A tyrosine on a beta strand, flanked by loops rich in glycine and proline, marked the site addressed on the CHRD domain-containing protein from Fictibacillus. The binder was a nanobody of 120 residues. Every structure and binding effect described here came from computer models of the interface, and none was measured.

The target sequence, possibly one domain of the protein: MLKQFLCRLKGDNEVSPVHTRASGTTEFVLSSNGNKLHYRIQVNNVRKLTQVRIHIGPAGKNGPAAAYLFGNINPGISINTGIVTGNITSKDLIGPLQGMPLSKLIEEISAGNAYVNVYSEFCTGGELRGQIDPIK

The starting nanobody, numbered sequentially along its chain: QVQLQESGGGLVQPGGSLRLSCAASGFTFSSFDAYWVRQAPEKGLEWVSTIEPDGRTKYYKDSVKGRFTVSRDNAKNTLYLQMNSLKPEDAAQYYCAAMNIGGPGRNYYRGQGTQVTVSS

Here is the predicted structure of the unmutated complex.
Amino acid sequence: MLKQFLCRLKGDNEVSPVHTRASGTTEFVLSSNGNKLHYRIQVNNVRKLTQVRIHIGPAGKNGPAAAYLFGNINPGISINTGIVTGNITSKDLIGPLQGMPLSKLIEEISAGNAYVNVYSEFCTGGELRGQIDPIK
Amino acid sequence: QVQLQESGGGLVQPGGSLRLSCAASGFTFSSFDAYWVRQAPEKGLEWVSTIEPDGRTKYYKDSVKGRFTVSRDNAKNTLYLQMNSLKPEDAAQYYCAAMNIGGPGRNYYRGQGTQVTVSS
């Protein structure tokens, strides 16, 4: 069973590419019993950061939000380096994963069908994006 | 008080159409993602469709694409689901839901639902 995942957050990965100095990563570690997904978001040089979400969709296409990782904050915050940690359980799943076990999110990730999106006041459609990939 | 009130369910024959409505009150509906979920007897909740605050960004479960259309009227605080070409597998209790897309923790609201029955 895959237990660790990573995405690299870049403006070029948005469906409509975004020119930005911002960047980041998100790391995920699945608990041994599979019921909790720990995440660590790192973002760099983000101006007016408002929220971070997991979405269901393949690279190159937008899809619905399936979990919330950070925010919404109003007004947004500008930071050179920010780190946010937290956990997702099945009760945190929304949208296409509403009412499903956490393993369904893991299946979508393993199929290349999930991504992290970072939002800012300047980029309300998303500033940074990365598909979530297993670490072997 | 926050309220989501679904209406428009009923009995329809296969191939028929229904339009569901959901009236929202007690919160700033126009700032929320809005979506439809459904539950058939002895089954879990199943996502059907999402529409973002802009009223233009829409997503559908594959099995309803081309048959269902989600829309919202933010001035009237109302969410809609136009359901065409209904099939027996679409029969379920349909719930309107809204998700505040901000802050740690969730502001999630779900209505009481409206029943859709499809029978010959």

At the start, the binder's framework Trp47 lay against target Pro64, Gly95 and Pro96, with CDR2 Tyr59 beside it. CDR1 Tyr35 hydrogen-bonded to target Gln98, and CDR3 reached target Gly71, Ile94 and Gln98. Each variant was made from the best design so far, the incumbent.

The first variant combined Y59D and G103Y. Binder Tyr59 had rested on target Gly63 and Pro64, while Gly103 in CDR3 shared a backbone hydrogen bond with target Gly71. Predicted binding was weaker, and the variant could not be placed reliably. A short, charged aspartate was probably a poor replacement for a ring lying against proline, though losing the flexible glycine could also have mattered.

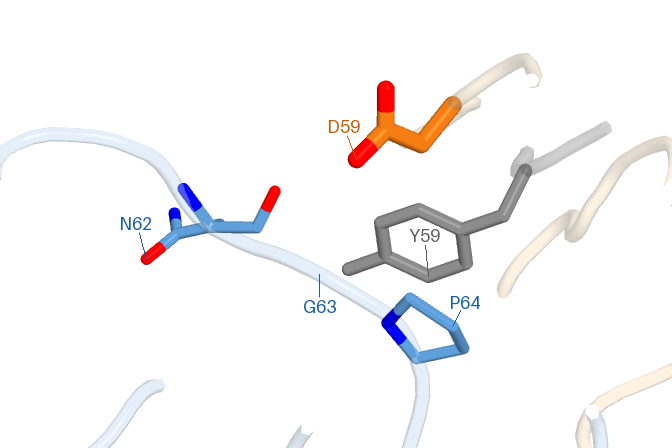
Y59D beside target Asn62, Gly63 and Pro64, with the old side chain gray, the new one orange and target residues blue. The close-ups each come from a single predicted structure, whose polar contacts are dashed; the text counts only contacts that most of the models share.

R56D and R106F replaced two binder arginines: Arg56 in CDR2 had no stable contact, and Arg106 in CDR3 grazed target Asp92. The variant scored below the incumbent. No dependable pose emerged, but the more negative binder may have been less suited to the neighbourhood of that aspartate.

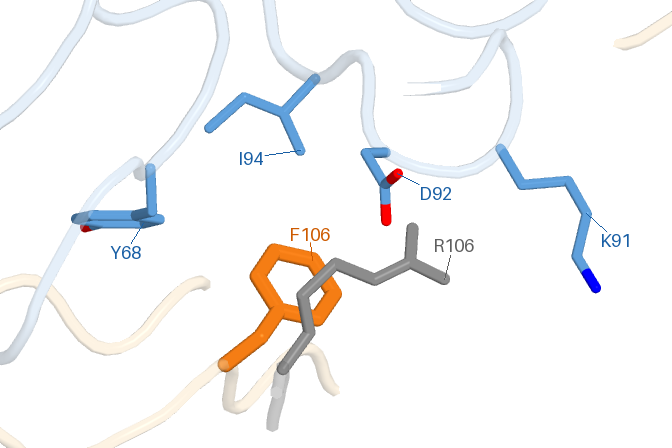
R106F with target Tyr68, Lys91, Asp92 and Ile94.

Y59T changed the ring over target Gly63 and Pro64, and P104W changed a CDR3 proline with no regular partner. Computed binding went down, and the binder's position was uncertain. Threonine would cover less of the target loop, while tryptophan might have altered the shape of CDR3.

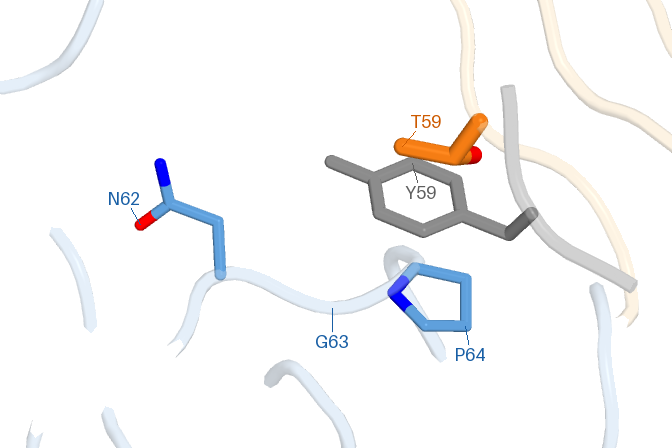
Y59T next to target Asn62, Gly63 and Pro64.

Y59N and G103Q revisited the binder's tyrosine on target Gly63 and Pro64 and its glycine bonded to target Gly71. The pair was predicted to be harmful. Without a trustworthy pose the cause remained open, but both new side chains were neutral, so added charge could not be the whole explanation at these positions.

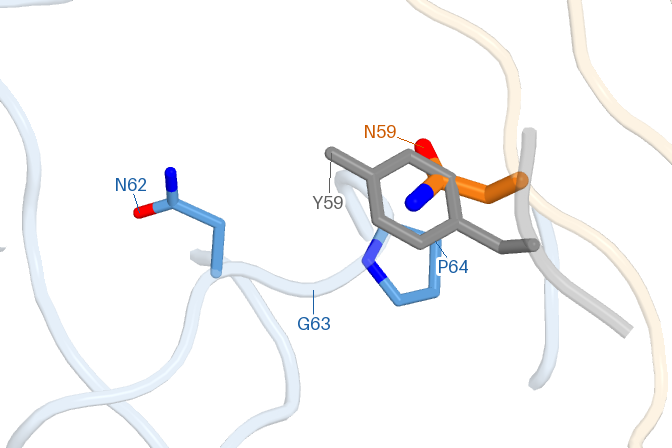
Y59N and the target loop of Asn62, Gly63 and Pro64.

Within CDR3, I101Y came with P104R. Ile101 had brushed target Gln51, Arg53, Tyr68 and Asn72, whereas Pro104 had no lasting contact. This variant was predicted to bind worse and had no well-defined placement. The tyrosine may have crowded its neighbours, or the new arginine may have been unwelcome near target Arg53.

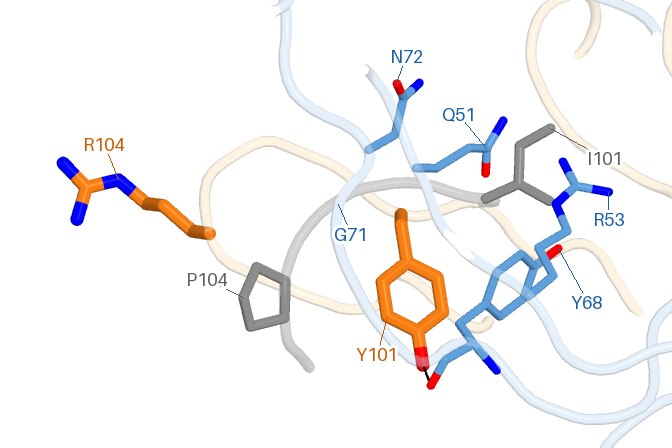
I101Y and P104R with target Gln51, Arg53, Tyr68, Gly71 and Asn72.

Y35L and Y108T changed both binder tyrosines at target Gln98, where Tyr35 made a hydrogen bond and CDR3 Tyr108 leaned against the residue. Predicted binding was weaker, with the geometry unresolved. Leucine has no hydroxyl and threonine has little reach, so the glutamine plausibly lost both partners.

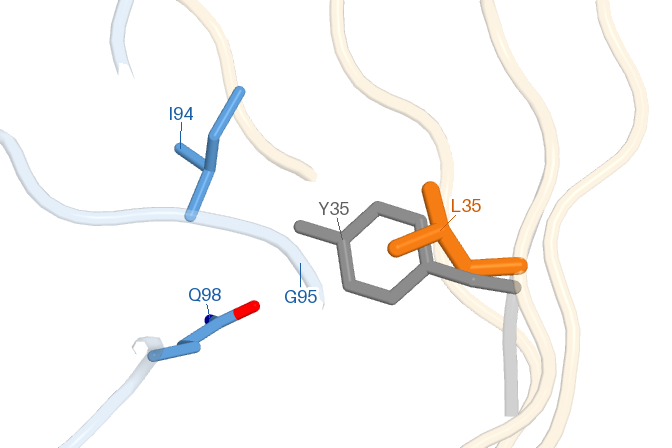
Y35L near target Ile94, Gly95 and Gln98.

Y59G removed the side chain covering target Gly63 and Pro64, and G103Y added one where the binder's backbone met target Gly71. The result scored below the incumbent and yielded no convincing complex. Glycine can adopt backbone angles that tyrosine tolerates poorly, so strain in CDR3 may have added to the lost CDR2 contact.

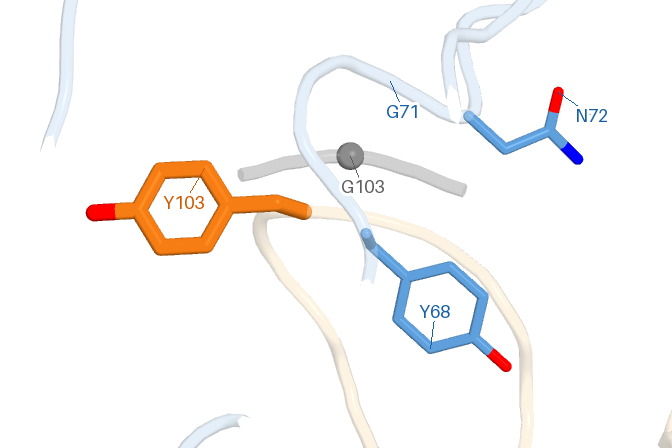
G103Y with target Tyr68, Gly71 and Asn72.

Y59H put a different ring at target Gly63 and Pro64, while G105W enlarged a CDR3 residue that had no consistent contact. Computed binding went down, and no reliable arrangement was found. Histidine may have been too small or polar to stand in for tyrosine, although the bulky tryptophan was an equally reasonable suspect.

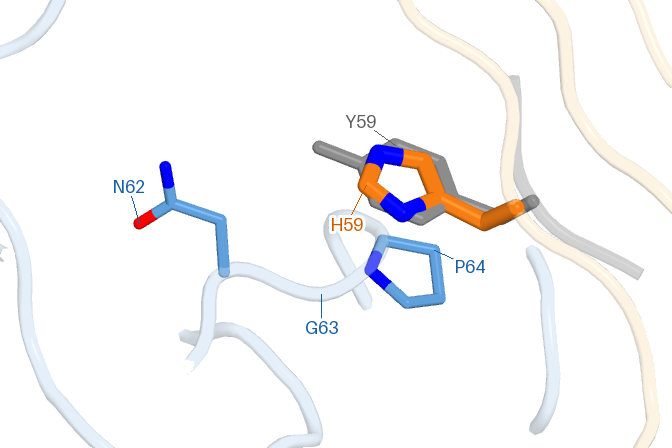
Y59H alongside target Asn62, Gly63 and Pro64.

M99E and R106N both fell in CDR3, where Met99 had pressed against target Ile94 and Arg106 had skimmed target Asp92. Together they were predicted to be harmful. The new contacts could not be established, but a glutamate beside isoleucine would probably have to shed water with no opposite charge to compensate.

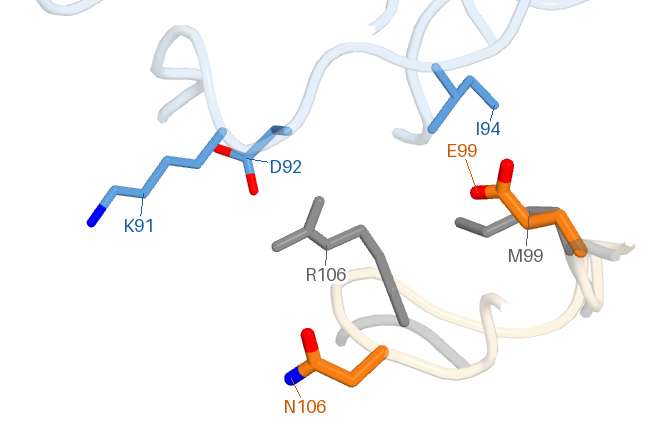
M99E and R106N with target Lys91, Asp92 and Ile94.

Y59I and Y108Q exchanged two binder rings, one on target Gly63 and Pro64 and the other on target Gln98. The variant was predicted to bind worse, and its pose was unsettled. Hydrophobic bulk without a flat face may have been insufficient at position 59, though that effect could not be separated from the loss of Tyr108.

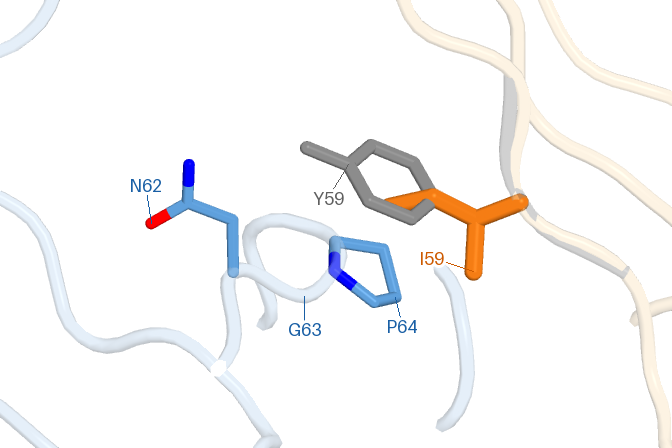
Y59I with target Asn62, Gly63 and Pro64, the variant laid onto the earlier design's pose.

Y59G, at the contact with target Gly63 and Pro64, was next paired with G102H, whose CDR3 glycine had lightly touched target Gly71 and Asn72. Predicted binding was weaker, again without a credible placement. Every variant lacking Tyr59 had fared this way, which suggested that its ring mattered, although each also carried a CDR3 substitution.

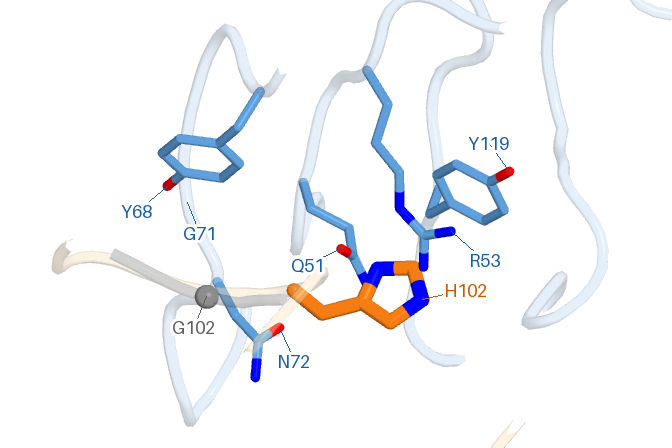
G102H with target residues including Tyr68, Gly71 and Asn72, the variant laid onto the earlier design's pose.

T57N and R106N altered a CDR2 threonine with no persistent contact and the CDR3 arginine at the edge of target Asp92. This variant scored above the starting design and became the incumbent, carrying both substitutions forward. Binder Asn57 just reached target Asn62, and Asn106 had no stable partner. The pose shifted, however: binder Leu45 met target Gln98, binder Met99 met target Ala65, and the backbone of binder Asn100 hydrogen-bonded to target Gln51, while binder Tyr108 lost its packing against Gln98.

The gain probably owed more to this repositioning than to the new side chains' own contacts. Since R106N had also accompanied M99E, the glutamate now looked the likelier cause of that earlier decline.

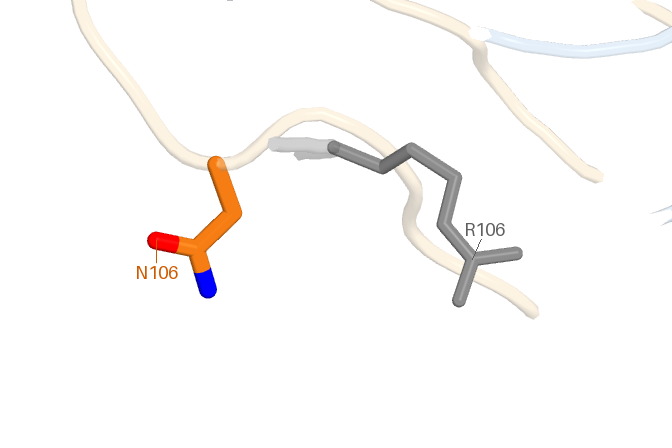
R106N, with the old binder laid onto the new pose and no target residue close enough to draw.

F32Y and N107Y were then made on this incumbent. Phe32 in CDR1 had no regular contact, but Asn107 in CDR3 lay against target Tyr68, bonded to it through its own backbone, and hydrogen-bonded to the backbone of target Gly71 and Asn72. Computed binding went up by a large margin, and both substitutions were kept.

Binder Tyr32 only grazed target Asn72, and Tyr107 had no lasting contact. The pose moved again, bringing binder Asn100 and Asn106 against target Tyr68, with Asn106 also hydrogen-bonding to its backbone. The contacts recently gained by binder Leu45, Met99 and the Asn100 backbone disappeared. Replacing Asn107 may have let its neighbour take over at Tyr68 in a better arrangement, but neither substitution was tested alone.

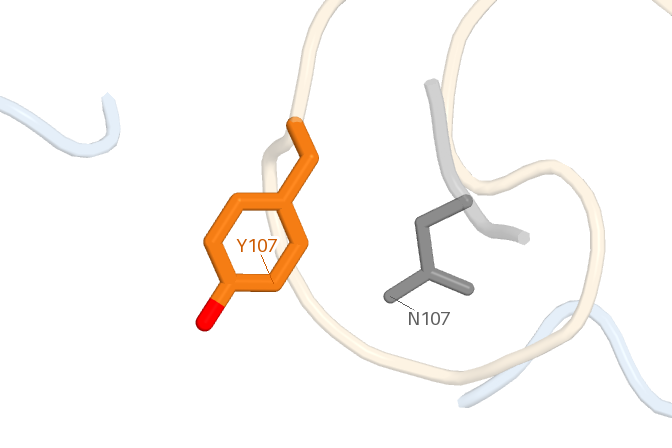
N107Y, with the old binder overlaid on the new pose and no target residue within drawing range.

N100H and G105Y changed the binder's asparagine on target Tyr68 and a glycine now in faint contact with target Tyr68 and Gly71. The variant was predicted to bind far worse than the incumbent. Neither new residue held a steady contact, and binder Asn106 lost its packing against target Asp92. The larger rings probably did not fit where CDR3 ran close to the target.

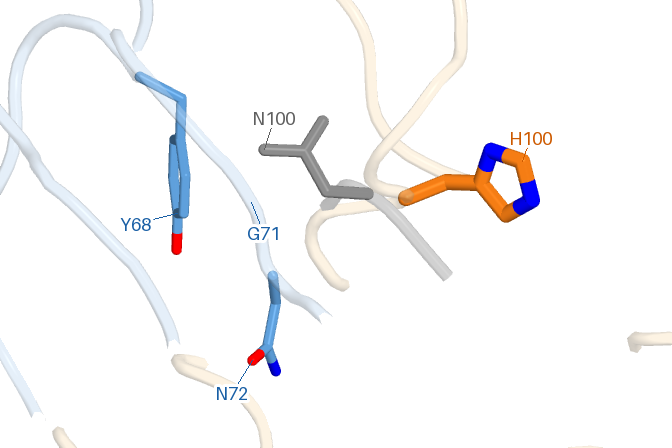
N100H with target Tyr68, Gly71 and Asn72.

Y32A and N106S shortened two binder side chains. Tyr32 had brushed target Asn72, while Asn106 had sat against target Tyr68 and Asp92 and bonded to the Tyr68 backbone. The variant scored far below the incumbent. Ala32 made no stable contact, Ser106 scarcely reached Tyr68, and binder Asn100 lost its packing there too. New contacts from binder Tyr35, Thr50 and Ile101 to target Gly95, Pro64 and Asn72, respectively, did not compensate. Serine was probably too short to reproduce the amide's hydrogen bond, though losing Tyr32 may have contributed.

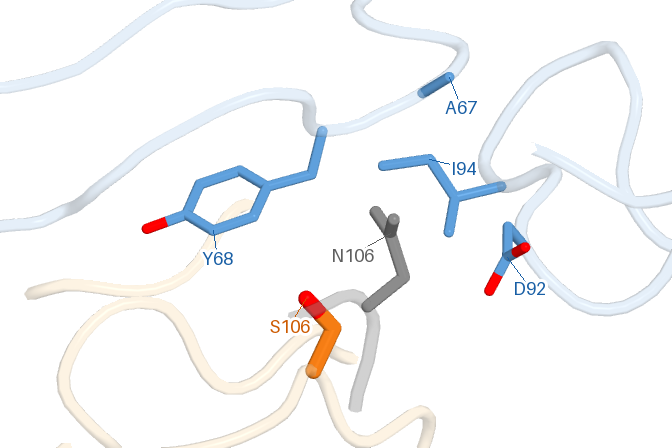
N106S with target Ala67, Tyr68, Asp92 and Ile94.

The best design overall carried F32Y, T57N, R106N and N107Y. It was predicted to bind far better than the start, with moderate confidence in the modelled interface.

Its sequence: QVQLQESGGGLVQPGGSLRLSCAASGFTFSSYDAYWVRQAPEKGLEWVSTIEPDGRNKYYKDSVKGRFTVSRDNAKNTLYLQMNSLKPEDAAQYYCAAMNIGGPGNYYYRGQGTQVTVSS

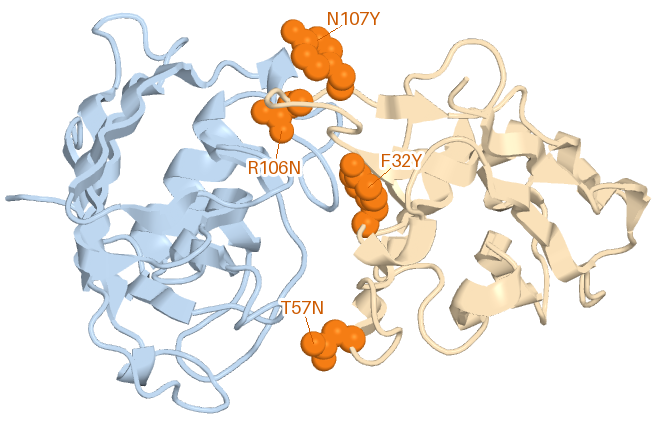
The whole final complex, with the target pale blue, the binder pale orange and side chains that differ from the start as orange spheres.

The predictions favored a binder that met target Tyr68 with compact amides: Asn100 against it, and Asn106 bonding to its backbone while also contacting target Asp92. The target's glycine and proline loops suited broad aromatic faces, with binder Trp47 on Pro64, Gly95 and Pro96, and binder Tyr59 on Asn62, Gly63 and Pro64. The binder's nonpolar Met99 covered target Tyr68 and Ile94, and its Pro104 rested on target Gly71. Binder Asp33 supplied a salt bridge to target Arg53, and binder Tyr108 offered target Gln98 both a ring and a hydrogen bond. Trp47 and Asp33 were never varied, so their roles rested on modelled contacts alone.

The predictions also favored keeping binder Tyr32, Asn57 and Tyr107, which touched little but arrived with helpful shifts in pose. With the caution that all substitutions came in pairs, they argued against replacing the binder's Tyr59, removing both Tyr35 and Tyr108, putting an acid at position 99, shortening Asn106, or crowding positions 100 to 105 with larger side chains.